The target is a lytic transglycosylase subunit from Pseudomonas, or possibly one domain of it. The site spans its N-terminal helix, an adjoining stretch of strands and loops, and helices farther along the chain.

Target sequence: MLFAIALQESGARLRGHLMPWPWTLNVAGKPQRFARRDEACAALKQALIRHDPKRIDVGLGQTNLGYHPDRYHSACEALDPRANLAVTAALLRAHYADSGDWAVAAGRYHRPAGGKPAARYRRQFSQHWQRVQAVVASPRGPQP

Starting binder, a 78-residue minibinder: DDDLADELGIDEDDVREYIRDMLEFIKALVKESPKNDEEVKRQVRFARRILIEIAKEFGIDTDKILRDFRKFERELRR

Backbone model:
């Protein structure tokens, strides 16, 4: 579940391998990735000087700092994989409690109001979830 | 479509830091999970594959990574 969200939100290729990348920001709609945590933290601090926190998404789950202002002890804590995905899990559980379906919850995580954007995200999430299931079911390769 | 190695010049030390931080997340996930949670077991298996594959790609020794995952898997089965 959480890895499927992380792949959707912060997935990147590294030497051809698709993986979630924690050193990822979105600032006013502009995605930014960094090689290292300290570089991402420096960029995040600069972004917070220039932009409303509601325009800034951070880390593996792309947690919005403006809509979730008290979830972290500092802005750069949102880059930490454990801290970030703990917040993501809490938000997903709230949406799951309403819908009873993890794919619906994932769509609402992206777009709380639902609608077409949430449905599109839900389909993309289901594709990532199927990839995770196929890998796990066949650790040495896919089998029918 | 873009590869982080080409865009950012990611080296072995950057990957070691990534692996370390992701292992700390997996450790916390396992500790906080109900025992024999099948969804968490699937997440741990997927994470093992991802981290082992990228470690091999950068010539990083996988023995400690595998030891950590054996501990995680034992804890999930308790």
């Amino acid at each position: 579940m959480l890895f499927a969200i992380a792949l959707q939100e912060s997935g990147a290729r590294l030497r051809g391998h698709l993986m979630p990348w924690p050193w990822t920001l979105n600032v006013a709609g502009k995605p930014q990735r960094f090689a290292r945590r300290d570089e991402a933290c420096a960029a995040l601090k600069q972004a917070l000087i220039r932009h409303d926190p509601k325009r800034i998404d951070v880390g593996l789950g792309q947690t919005n700092l403006g809509y979730h202002p008290d979830r972290y002890h500092s802005a750069c804590e949102a880059l930490d994989p454990r801290a970030n995905l703990a917040v993501t899990a809490a938000l997903l559980r709230a949406h799951y409690a309403d819908s009873g379906d993890w794919a619906v919850a994932a769509g609402r995580y992206h777009r709380p109001a639902g609608g077409k954007p949430a449905a599109r995200y839900r389909r993309q999430f289901s594709q990532h979830w199927q990839r995770v299931q196929a890998v796990v079911a066949s650790p040495r390769g896919p089998q029918p | 479509d873009d590869d982080l190695a080409d865009e950012l010049g990611i080296d072995e030390d950057d990957v070691r830091e990534y692996i370390r931080d992701m292992l700390e997340f997996i450790k916390a996930l396992v500790k906080e999970s109900p025992k024999n949670d099948e969804e968490v077991k699937r997440q741990v298996r997927f994470a093992r594959r991802i981290l082992i594959e990228i470690a091999k790609e950068f010539g990083i020794d996988t023995d400690k990574i595998l030891r950590d995952f054996r501990k995680f898997e034992r804890e999930l089965r308790r």

All structures and effects on binding are computed, and none has been tested experimentally. Edited residues always belong to the binder. Each mutant is built on and compared with the running best, initially the starting design, and its edits are dropped unless noted.

What does I10F+V15A+Q43M do? Loop residue I10 touches target L14, W21 and A35, V15 grazes target L14, and Q43 in helix 3 hydrogen-bonds to the target F3 backbone.

Prediction: The mutant scores far below the start. It has no reliable modelled pose, so contacts cannot explain the drop.

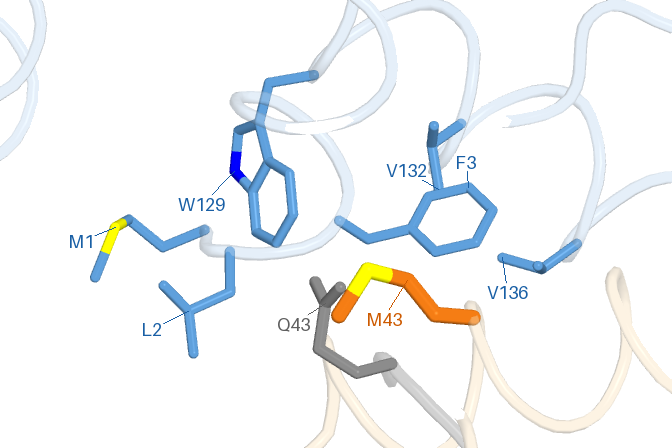
Q43M near target M1, F3 and W129, with the old side chain gray, the new one orange and the target blue. The close-ups each come from a single predicted structure, whose polar contacts are dashed; the text counts only contacts that most of the models share.

How does E32I+F46Y+I50N fare? E32 in helix 2 forms a salt bridge with target R82. In helix 3, F46 lies against target F3, L7, V132 and V135, and I50 against target M19.

Prediction: Computed binding goes up sharply, making this the running best. I32 meets target L2, N50 touches target H17 and M19, and Y46 hydrogen-bonds to the target L18 backbone. Tyrosine plausibly adds a polar anchor while keeping aromatic packing, though no edit is isolated.

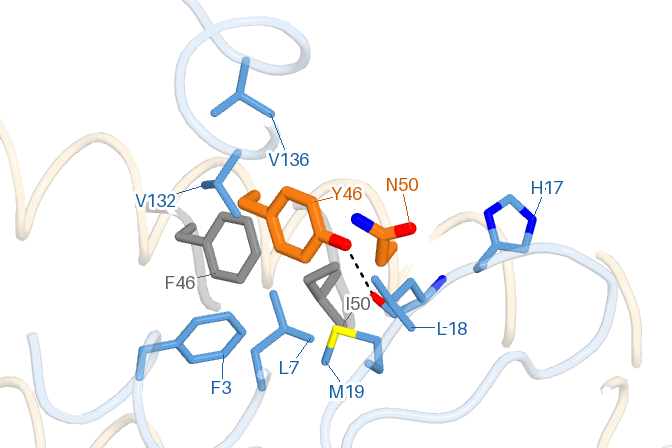
F46Y and I50N near target F3, H17, L18 and M19.

What about E53Q+E57D+F58N in helix 3? E53 touches target H17, E57 target R15, and F58 target L14 and R15.

Prediction: It scores below the running best. Q53 keeps its contact and D57 hydrogen-bonds to target H17, but N58 only brushes target R15. Losing the ring over target L14 may be the cost.

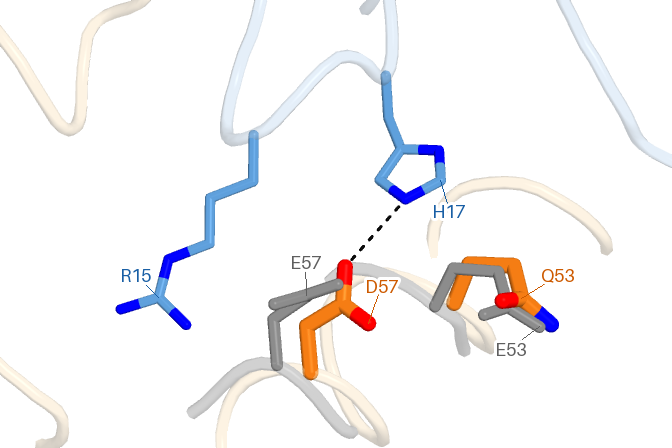
E57D and E53Q beside target R15 and H17.

What follows from L4A+L8Y+E39T? In helix 1, L4 rests against target A12, W21 and R33, and L8 against target R33, F34 and A35. E39 touches target W129.

Prediction: It is predicted to bind much more weakly. Y8 and T39 keep their partners, but A4 merely grazes target R13. Alanine is probably too small to fill leucine's place.

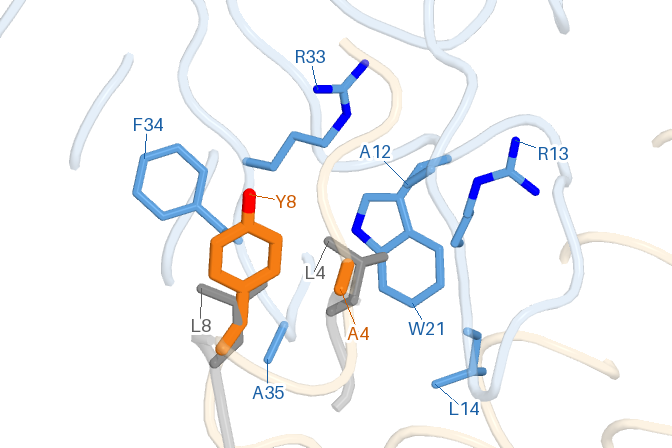
L8Y and L4A near target R13, W21 and R33.

How does F25I+Q43M+L51A compare? F25 in helix 2 covers target L60, P81 and L85. Q43 hydrogen-bonds to the target M1 backbone, and L51 touches target M19.

Prediction: Computed binding goes down steeply. I25 trades target L60 for R82, M43 loses the hydrogen bond, and A51 has no lasting contact. Thinner hydrophobic packing is a likely contributor.

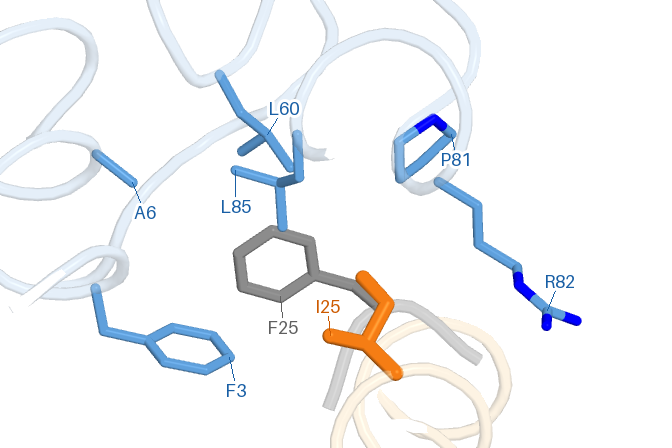
F25I among target L60, P81, R82 and L85.

What happens with L4M+L8Q+I54L? The leucines flank target R33, with L8 also against target F34 and A35. I54 touches target L14 and H17.

Prediction: The mutant scores far below the running best. M4 keeps leucine's partners, while L54 loses target H17. Q8 swaps its packing for a hydrogen bond to the target R33 backbone, apparently a poor exchange.

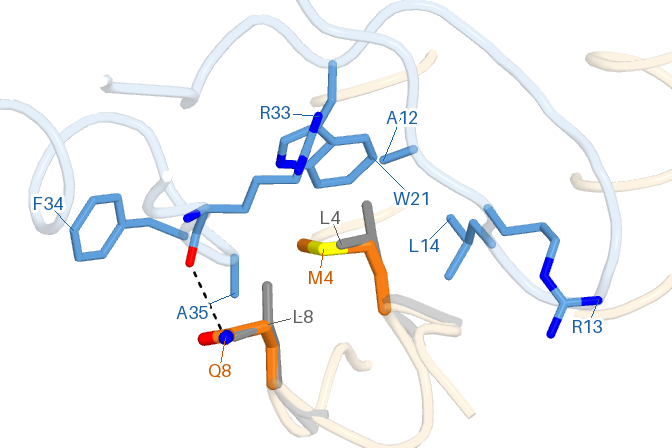
L4M and L8Q near target W21, R33, F34 and A35.

And L8E+M22F+E53Y? L8 spans target R33 to A35, M22 in helix 2 touches target P20 and L60, and E53 meets target H17.

Prediction: These edits are expected to hurt badly. E8 retains only target A35, F22 leaves target L60 for F3 and M19, and Y53 stays by target H17. Charge may suit position 8 poorly.

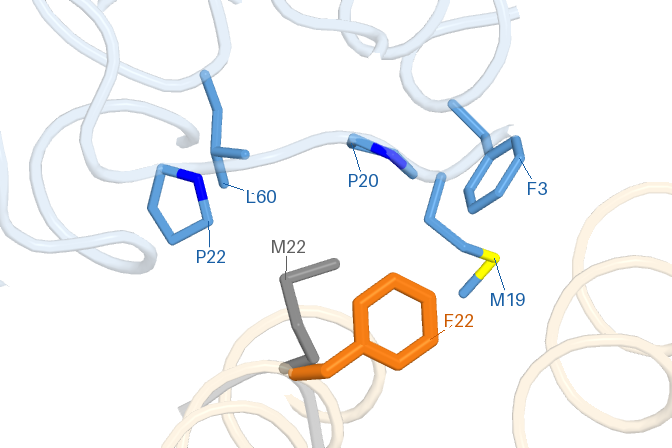
M22F among target F3, M19, P20 and L60.

What does D21I+Q43A+A47V change? D21 touches target W23, Q43 contacts target M1, F3 and W129, and A47 sits against target F3.

Prediction: Computed binding goes down. I21 adds target P81 and V47 adds target M19, but A43 keeps only target F3. The added packing may not offset those losses.

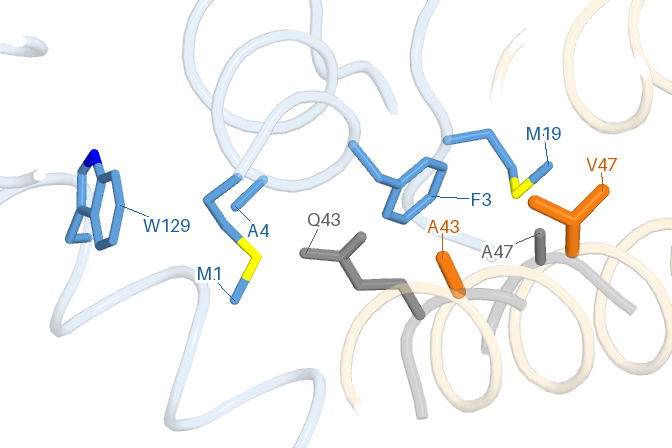
Q43A and A47V near target M1, F3, M19 and W129.

Where does Y18W+I32K+R42T lead? Y18 in helix 2 lies against target W21 and P22 and hydrogen-bonds to the target P20 backbone. I32 touches target L2, and R42 hydrogen-bonds to target Q133.

Prediction: It is predicted to bind far more weakly. W18 keeps its bond and adds target L14 and M19, but K32 moves to target A86 and T42 loses its bond. Those losses, or crowding by tryptophan, could be responsible.

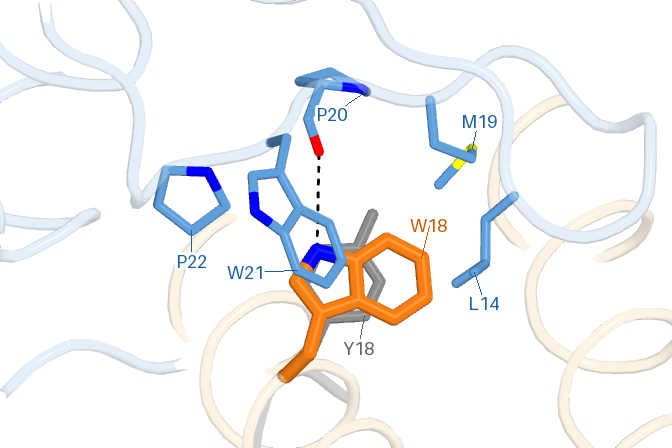
Y18W beside target M19, P20, W21 and P22.

How about D21P+Q43E+F58Y? D21 meets target W23, Q43 contacts target M1, F3 and W129, and F58 covers target L14 and R15.

Prediction: The mutant scores above the running best and replaces it. P21 adds target P81, while E43 and Y58 keep the same partners. Glutamate might favor the target's positively charged amino terminus, but the contacts do not settle which edit helps.

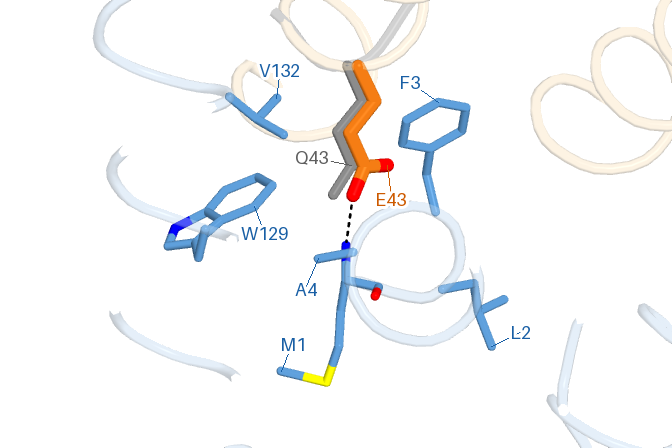
Q43E near target M1, F3 and W129.

What comes of P21M+E43L+E53S? P21 touches target W23 and P81, E43 hydrogen-bonds to the target M1 backbone, and E53 meets target H17.

Prediction: Computed binding goes down sharply. M21 keeps its partners and S53 hydrogen-bonds to target H17. L43 gains target V132 but loses the bond, which alone is an unconvincing explanation for so large a fall.

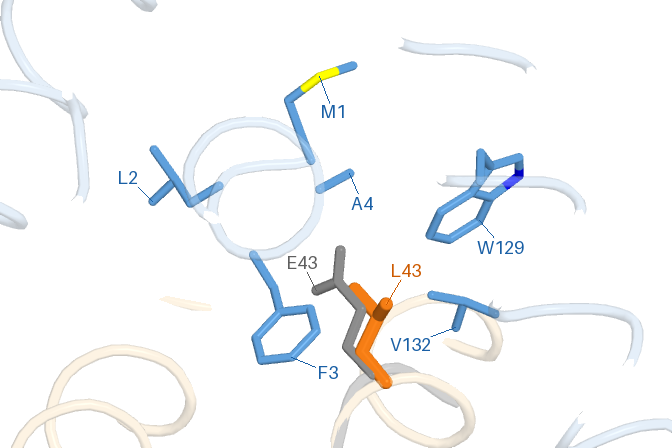
E43L near target M1, F3, W129 and V132.

What if P21D+Y46F+N50I restores the starting residues there? P21 touches target W23 and P81, Y46 bonds to the target L18 backbone, and N50 contacts target H17 and M19.

Prediction: It scores far below the running best. D21 loses target P81, F46 loses target M19 and the bond, and I50 trades target H17 for F3. This supports the value of Y46 and N50 without separating them from P21.

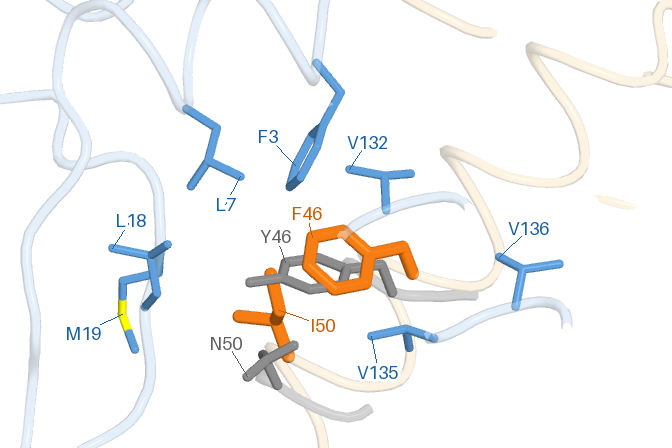
Y46F and N50I near target F3, L18, M19 and V132.

What is the effect of L4I+L8G+E17M? L4 contacts target A12, W21 and R33, L8 spans target R33 to A35, and E17 skims target W23.

Prediction: It is expected to hurt greatly. I4 loses target A12 and R33, G8 makes no stable contact, and M17 just grazes target A35. Glycine probably both strips away packing and loosens helix 1.

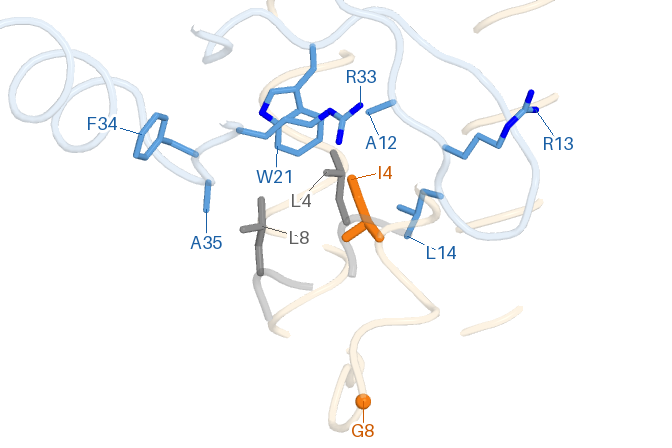
L4I and L8G near target A12, W21, R33 and A35.

How does L4E+L29P+A47M do? L4 leans on target A12, W21 and R33, L29 on target L2, and A47 on target F3.

Prediction: It is predicted to bind much more weakly. E4 gains a salt bridge with target R33 but leaves target W21, P29 loses contact, and M47 stays by target F3. Proline may also distort helix 2.

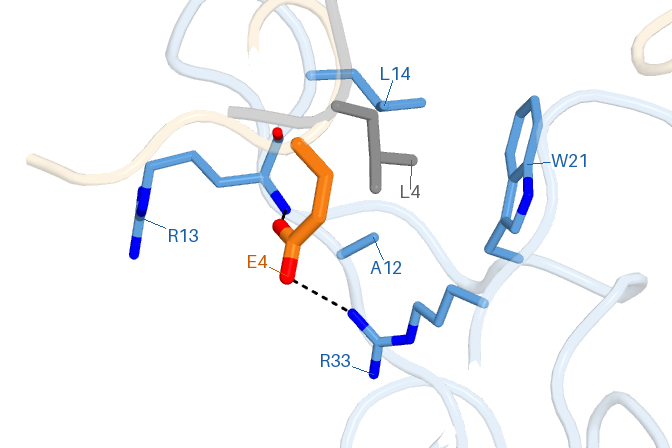
L4E near target A12, R13, W21 and R33.

What about L8M+P21A+E43W? L8 lines target R33 to A35, P21 touches target W23 and P81, and E43 bonds to the target M1 backbone.

Prediction: Computed binding is about unchanged. M8 keeps leucine's partners and A21 loses target P81. W43 gives up the bond but adds target A4, L7 and V132, so broader packing may compensate.

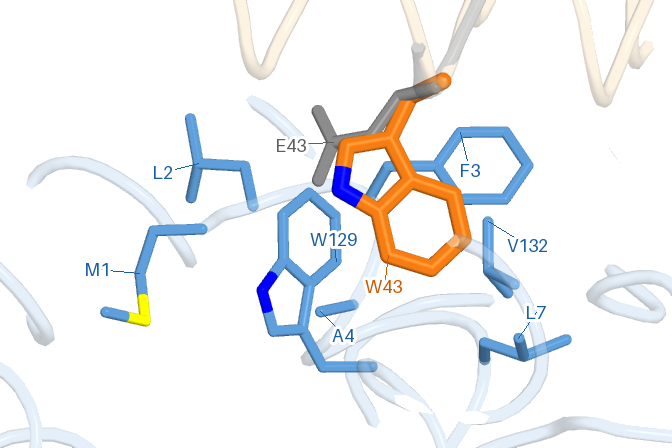
E43W among target F3, A4, L7, W129 and V132.

And E39L+E43D+R48K? Both glutamates bond to the target M1 backbone and touch target W129, while R48 has no persistent contact.

Prediction: It scores roughly level with the running best. L39 keeps target W129, D43 keeps target F3, and K48 stays clear of the target. Both bonds disappear, suggesting they are dispensable.

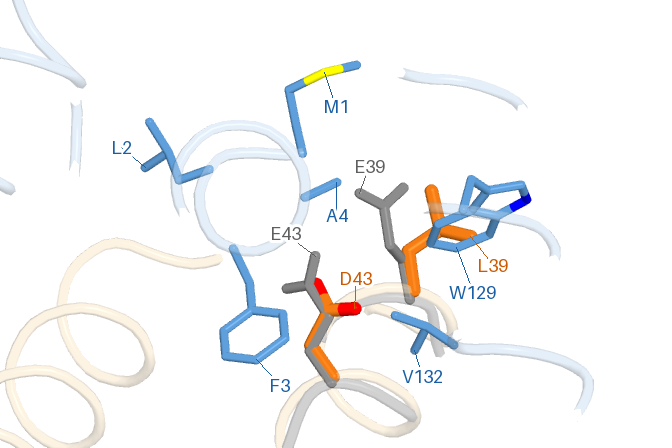
E43D and E39L near target M1, F3 and W129.

What does D3Y+M22L+R49W bring? Loop residue D3 hydrogen-bonds to the backbone of target R15 and G16, M22 touches target P22 and L60, and R49 meets target V135.

Prediction: Computed binding goes down. L22 loses target L60, and W49 reaches target P139 to G141. Y3 shifts to target A12 and R33, and binder L4 leaves target W21, so the binder's N-terminus seems to slip out of register.

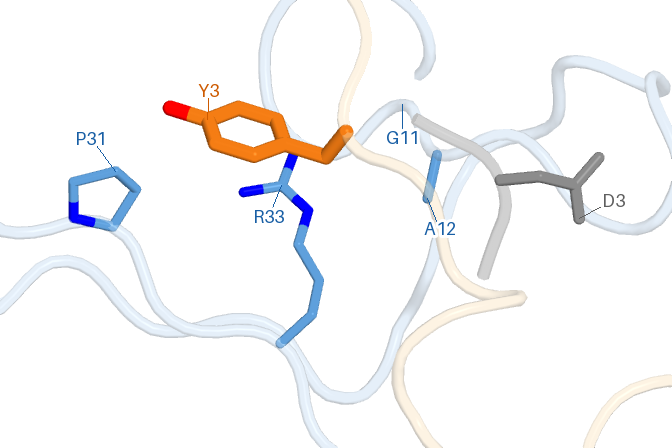
D3Y near target A12 and R33, with the old binder laid onto the new pose.

The overall best carries D21P+E32I+Q43E+F46Y+I50N+F58Y. It scores far above the start, and its modelled interface is confident.

Final sequence: DDDLADELGIDEDDVREYIRPMLEFIKALVKISPKNDEEVKREVRYARRNLIEIAKEYGIDTDKILRDFRKFERELRR

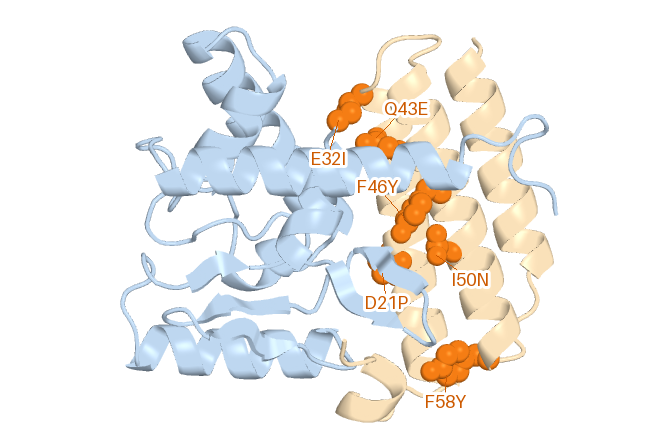
The final complex, target pale blue and binder pale orange, with side chains that differ from the start as orange spheres.

What does this target want from a binder? Since edits always come in groups, preferences at single positions are inferences. The predictions favor D3 bonding to the backbone of target R15 and G16, leucine at 4 against target W21, and leucine or methionine at 8 along target R33 to A35. In helix 2, they favor Y18 by target P20, proline or perhaps alanine at 21, and hydrophobic M22, F25 and I32 facing target L60, P81 and L85. In helix 3, they favor R42 at target Q133, tyrosine at 46 to reach the target L18 backbone, polar N50 by target H17, and an aromatic ring at 58. Position 43 appears to accept glutamate, aspartate or tryptophan.

The predictions disfavor replacing L4, putting polar residues or glycine at 8, shrinking F25 or the ring at 58, and introducing proline at 29. New hydrogen bonds or salt bridges that displace hydrophobic packing in helix 1 are also best avoided.